An arginine on a helix of the target lies at the center of this binding site, within reach of both antibody chains. The target is a KTSC domain-containing protein from an uncultured Acetatifactor species, possibly one domain of it, and the binder is an antibody Fv. All structures and outcomes described here are computed from models of the interface, not measured.

Target sequence: MQESESTQEKEDGTIRHISFYSGIIQTMGYDPQYALLEIRLVGDGKVRQYSDVPEETWYHLRESYHPDTYYRRHICGCYKEYVVLEGSA

Starting design: VH: EVKLDETGGGLVQPGRPMKLSCVASGFSFTQAYFNWVRQSPEKGLEWVAQIENEGDDSETYYSDSVKGRFTISRDDSKSSVYLQMNNLRVEDMGIYYCTGDLLGEEYWGQGTSVTVSS VL: DVVMTQTPLSLPVSLGDQASISCRSSQSLEDSPGVIALRWYLQKPGQSPKVLIYKVSNRQSGVPDRFSGSGSGTDFTLKISRVEAEDLGVYFCSQELDNRYTFGGGTKLEIK

The predicted pose of the binder on its target:
């Protein structure tokens, strides 16, 4: 995975994540320059990167009262997905 | 391997209650959504109820035909989903399936038969 | 409720044929631009339905690539590029708008 060509010493990846702590989402981040959304899942250490995600979708996810439902309905299966394996315990 | 195992069906008289159970394994139960769907020759496949994952407060939704009579619930410690059916009617009879949805992929159990007859 | 109409009701085929099944909804299934919760299922005799396709065109894990889905708005199609004996049975579509499902009436895929 490498969509960001000039990540400035981002040792954990190209996109900064915020902590979110929903039932499914541990952390998430968005790069508006490349329209990339990243979701780190609770429990299995997997990070999923979604391409061509509109910035308004990122804000809707962040503001959702039911973020797991929003992710399931509006993200999963709607954008090209790349799975990035990342160690977490 | 994902498995959903429904139990609790059988013969019941109109007006009486019945409780269905569904035990799930092979995927993250606490993150999954669950539905009950029934099938009859007359109506085909008919959605009954949905329960969201615990992270979304296990919010529930019901078809108009069962609202007020049926209750879907989950017990994450037992990896189980339930359907409490009150005041059963002849039109409620059919095969009841438990379904699980994890990240958009949906899995079905084998079904349990509910017969409503005097 | 959203009504899902499938055609044909019965589709006789020879093994190795291409098959195409249509599903039409009574209203647009777009939840937001490009977001459509449309699924396809196969129910073999004596078995429960199994999901083939979700969100119009995504194959569920373990589903062979001879199955493909397409469509938008109110018109959706399931294609089977080369029918095998294990593909025979009844195909259903469904939609999940506003946390409510409705299903099509089914299309029986059977041998000529």

Binder residues carry the prefix H: for the heavy chain or L: for the light chain, and target residues carry none. Numbering runs sequentially along each chain.

The central arginine is R72. In the starting design it forms salt bridges with H:D101 and L:E96, rests against H:Y33 and lies near the positive charge of L:R39. On one side, CDR-H2 meets H66, D68 and T69. On the other, the light chain covers R73, H74 and C76 to C78. Each candidate is made from the running best, initially this design.

## Candidate 1: H:G55S/L:E96D

Combining H:G55S in CDR-H2 with L:E96D in CDR-L3 reduces predicted binding. The serine adds hydrogen bonds to D68 and the G23 backbone, which glycine only grazes. However, where L:E96 pairs with both R72 and R73, the shorter aspartate pairs only with R73. H:Y33 also loses its bond to the T69 backbone, and L:D31 its contact with H74. The loss of reach may outweigh the serine's gains, although neither substitution is tested alone.

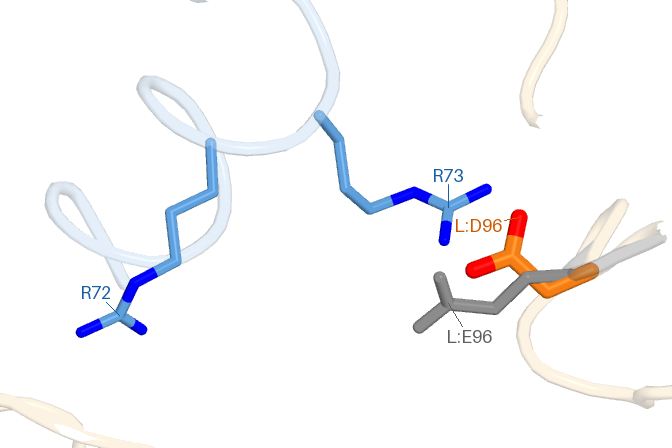
L:E96D beside R72 and R73, with the old side chain in gray, the new one in orange and target residues in blue. Each close-up shows one of several predicted models, with close polar atoms joined by dashes; the description keeps to bonds found in a majority of the models.

## Candidate 2: H:Y33L/H:D56E

With H:Y33L in CDR-H1 and H:D56E in CDR-H2, predicted affinity rises, and both substitutions enter the running best. Leucine gives up the tyrosine's contacts with T69 but stays against R72, which gains a salt bridge to H:E52 and a hydrogen bond to H:N53. The longer glutamate keeps the aspartate's bonds to the D68 and T69 backbone, and exchanges a bond to the T69 side chain for one to H66. Extra room around R72, extra reach toward H66, or both could account for the gain.

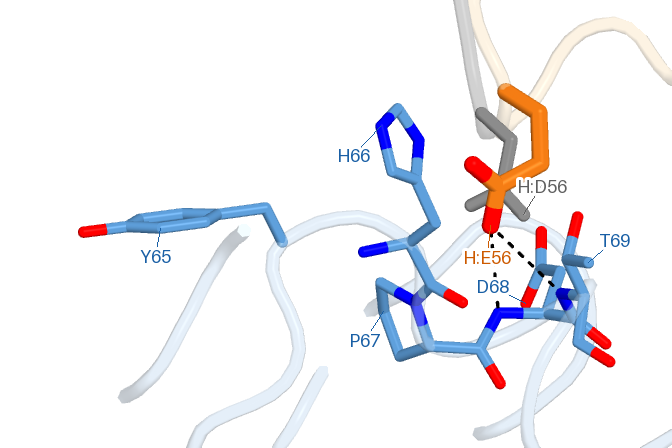
H:D56E with the target stretch from Y65 to T69.

## Candidate 3: H:N53D/L:S32Y

The pairing of H:N53D in CDR-H2 and L:S32Y in CDR-L1 ranks worse than the running best. H:N53 hydrogen bonds to both D68 and R72, as a neutral amide can. Aspartate forms a salt bridge with R72 but brings a negative charge close to D68. The tyrosine replaces the serine's bond to H74 with one to the target's E56. Repulsion from D68 is a plausible cost, though it cannot be separated from the light-chain change.

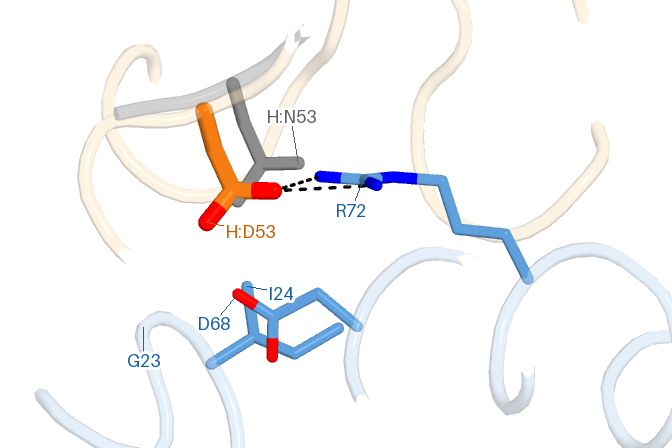
H:N53D among G23, I24, D68 and R72.

## Candidate 4: L:D31N/L:D98E

Together, L:D31N in CDR-L1 and L:D98E in CDR-L3 are expected to reduce affinity sharply. In the running best, L:D31 lies against H74 and L:D98 has no consistent target partner. The substituted antibody cannot be placed reliably on the target, so contacts cannot explain why such conservative changes cost so much.

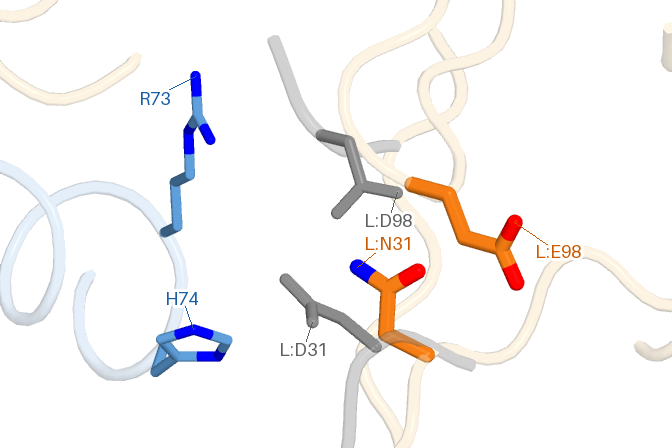
L:D31N and L:D98E, shown with R73 and H74.

## Candidate 5: H:L33F

H:L33F returns an aromatic ring to this CDR-H1 position and is predicted to destabilize the complex. Phenylalanine sits against R72 as leucine does, but the arginine loses its salt bridge to H:E52 and its hydrogen bond to H:N53. The larger ring may hinder the approach of polar partners, which fits the absence of those same bonds with the original tyrosine. Leucine stays.

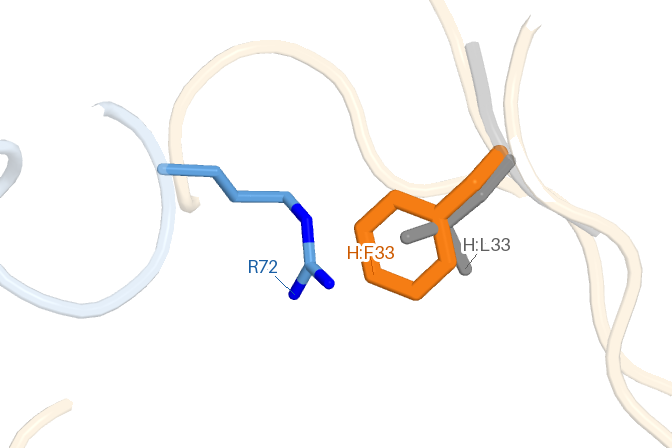
H:L33F next to R72.

## Candidate 6: L:S32A/L:Y54H

L:S32A in CDR-L1, with L:Y54H in the framework, leaves predicted binding essentially unchanged. Alanine lacks the hydroxyl that bonds to H74, and histidine loses the tyrosine's marginal contact with G77. Unless the substitutions offset each other, neither interaction seems to contribute much. The pair is not carried forward.

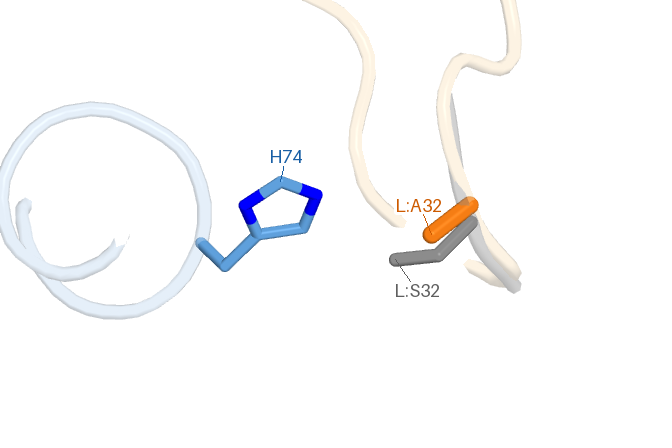
L:S32A next to H74.

## Candidate 7: L:D98N

L:D98N removes a negative charge from CDR-L3 and ranks about level with the running best, which is retained. Neither aspartate nor asparagine makes a lasting contact with the target, so the charge here appears dispensable.

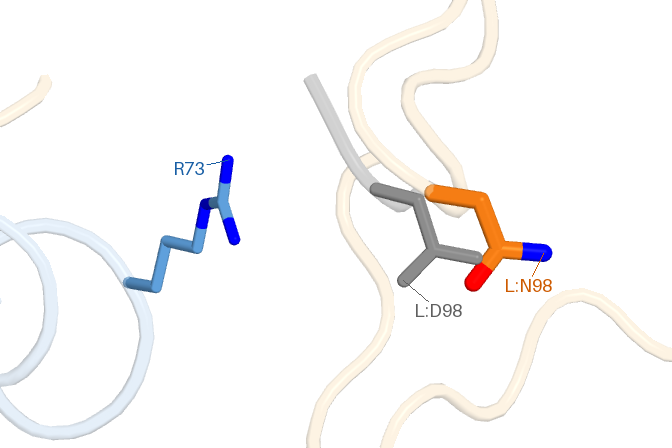
L:D98N, shown with R73.

## Candidate 8: L:P33E

L:P33E in CDR-L1 is expected to enhance affinity, and it joins the running best. Whereas proline has no consistent target contact, glutamate hydrogen bonds to H60 and Y70 and lies along Y70 and H74. The loop's hydrogen bond to H74 passes from L:S32 to L:D31. The gain probably comes from extending the interface, since a carboxylate on a long side chain can accept bonds from histidine and tyrosine while its methylene groups rest against their rings.

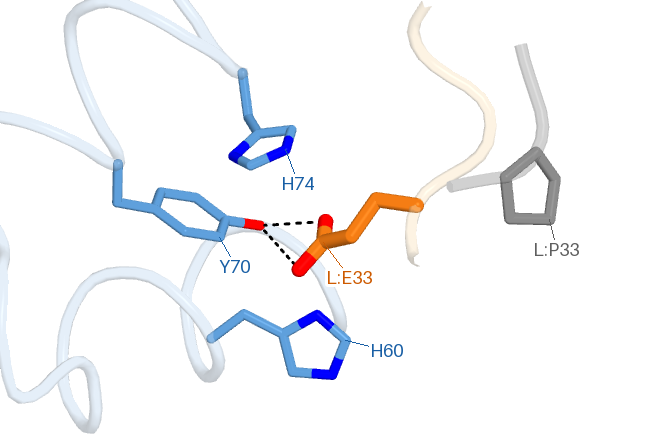
L:P33E with H60, Y70 and H74, the old binder superimposed on the new pose.

## Candidate 9: H:E56P

Predicted affinity falls when H:E56P places a proline in CDR-H2. The glutamate's bonds to H66 and to the D68 and T69 backbone disappear, as does the salt bridge between H:E52 and R72. Proline has no side-chain acceptor, restricts the loop and makes no lasting target contact. The lost bonds seem to matter more than relief from the like charge of D68, or than new contacts of H:Q31 with R72 and H:L103 with L41.

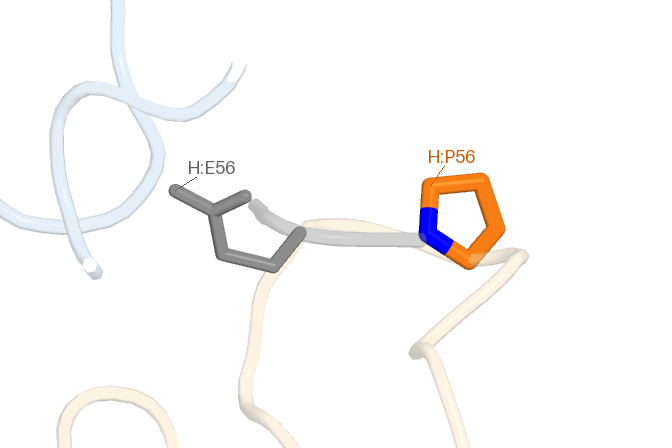
H:E56P, with the old binder superimposed on the new pose and no target residue near enough to draw.

## Candidate 10: H:D101N

After H:D101N in CDR-H3, predicted affinity holds roughly steady, and the substitution is not adopted. Although H:D101 pairs with R72 in the starting design, it only brushes that residue in the running best, and asparagine does the same. This may be why its charge matters little. The hydrogen bond from H:N53 to R72 is lost without evident cost.

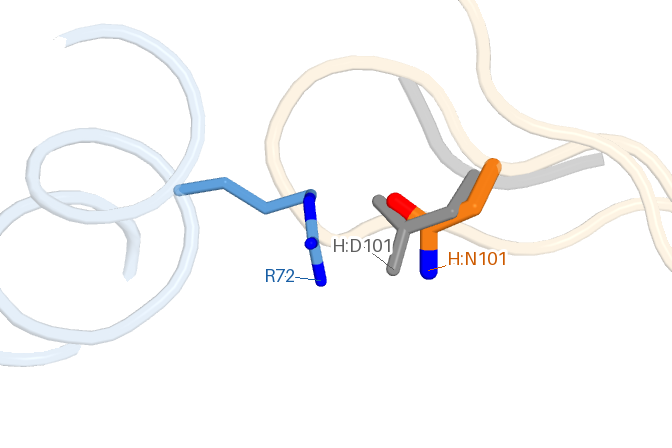
H:D101N, shown with R72.

## Candidate 11: L:K55N

The CDR-L2 substitution L:K55N reduces predicted binding. Lysine stretches along R73, G77 and C78 and hydrogen bonds to the backbone of R72, R73 and C76. Its ammonium group suits the carbonyl oxygens typically exposed at the end of a helix. Asparagine, shorter and neutral, only skims C76 to C78, and the loss of this network is the likely cause.

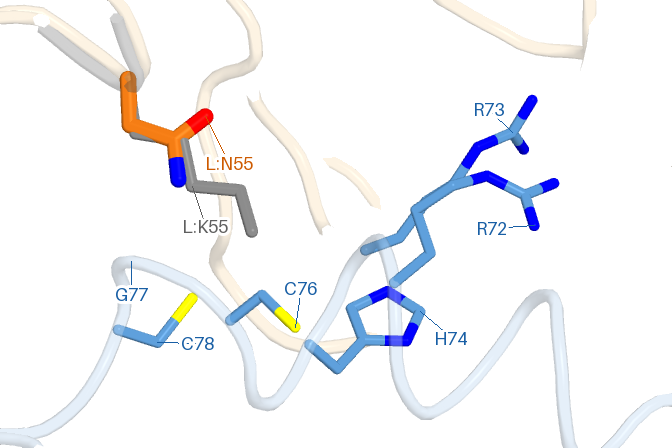
L:K55N with R72 to H74 and C76 to C78.

## Candidate 12: H:G104N

H:G104N adds a side chain in CDR-H3 and is predicted to stabilize the complex, giving a new running best. Glycine scarcely reaches R72, whereas asparagine hydrogen bonds to its backbone. The arginine's surroundings also shift: H:L103 now lies against it, its salt bridge to L:E96 reappears along with its proximity to L:R39, and its links to H:E52 and H:N53 are lost. The benefit belongs to this substitution, but it may arise from the rearrangement as well as from the new bond.

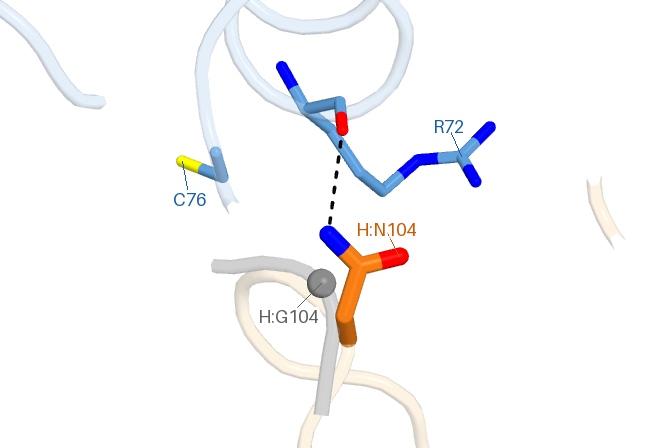
H:G104N beside R72 and C76.

## Candidate 13: H:E54Q

Neutralizing a CDR-H2 glutamate through H:E54Q makes no appreciable difference to predicted binding. Neither side chain engages the target consistently, which fits a position outside the working interface. The running best keeps its glutamate.

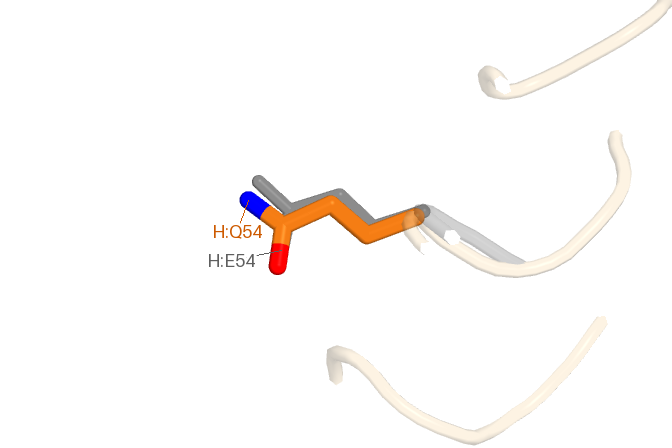
H:E54Q, with no target residue near enough to draw.

## Candidate 14: H:N53Y

The candidate carrying H:N53Y in CDR-H2 ranks worse. Tyrosine lies against I24 and D68 but gives up the asparagine's hydrogen bond to D68, and H:Q31 loses its bond to the G23 backbone. A restored salt bridge between H:D101 and R72 does not compensate. A small polar side chain appears to suit this spot better than a bulky ring.

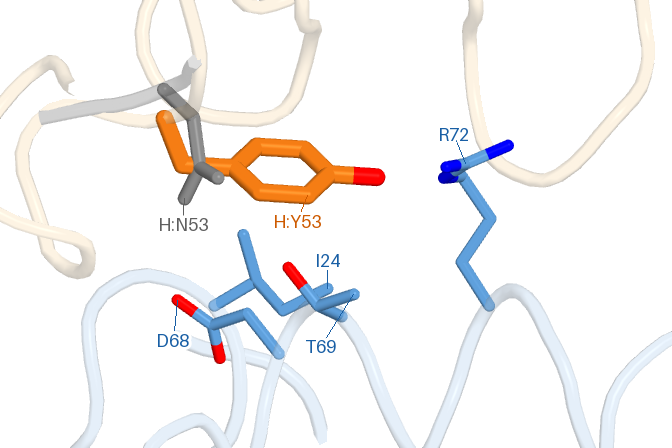
H:N53Y among I24, D68, T69 and R72.

## Candidate 15: H:E56Y/L:K55A

When H:E56Y in CDR-H2 accompanies L:K55A in CDR-L2, predicted affinity falls steeply. The model yields no reliable binding arrangement, so the new contacts are unknown. Both original side chains bond to the target backbone, at opposite ends of the central helix. Removing these anchors together plausibly explains the size of the drop, in line with candidates 9 and 11, though each substitution's share is unresolved.

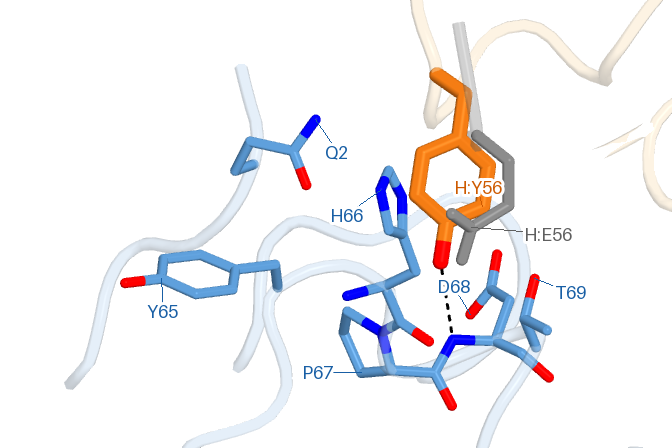
H:E56Y, shown with Q2 and Y65 to T69.

## The resulting design

The best design overall is candidate 12, which carries H:Y33L/H:D56E/H:G104N/L:P33E. It ranks far better than the starting design, and its interface is predicted with confidence.

Final design: VH: EVKLDETGGGLVQPGRPMKLSCVASGFSFTQALFNWVRQSPEKGLEWVAQIENEGEDSETYYSDSVKGRFTISRDDSKSSVYLQMNNLRVEDMGIYYCTGDLLNEEYWGQGTSVTVSS VL: DVVMTQTPLSLPVSLGDQASISCRSSQSLEDSEGVIALRWYLQKPGQSPKVLIYKVSNRQSGVPDRFSGSGSGTDFTLKISRVEAEDLGVYFCSQELDNRYTFGGGTKLEIK

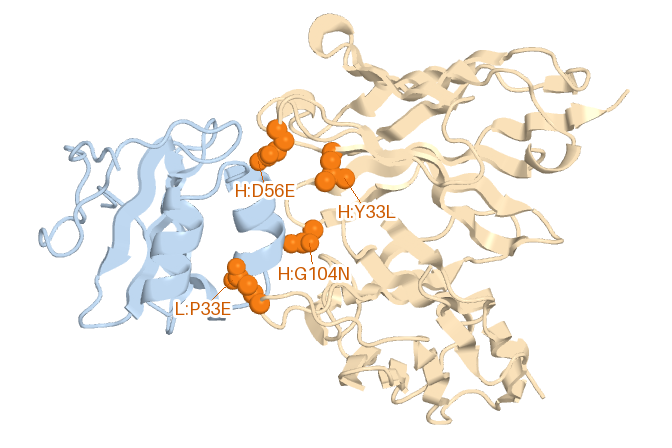
The whole final complex, with the target in pale blue, the binder in pale orange and side chains that differ from the start as orange spheres.

The predictions favor a binder that holds both ends of the helix bearing R72 with long polar side chains. H:E56 bonds to H66 and the D68 and T69 backbone, while L:K55 bonds to the backbone of R72, R73 and C76. Around R72, the preferred arrangement has leucines at H:33 and H:103, an asparagine at H:104 to meet the backbone, and a glutamate at L:96 that also reaches R73. A glutamate at L:33 extends the interface to H60 and Y70, and a neutral amide at H:53 suits D68. Charge seems to matter little at H:54, H:101 and L:98.

The predictions disfavor a short side chain at L:55, proline at H:56, and aromatic rings at H:33 or H:53. On the weaker evidence of paired substitutions, they also argue against an acid at H:53, tyrosine at H:56, a shorter acid at L:96 and the combination L:D31N/L:D98E.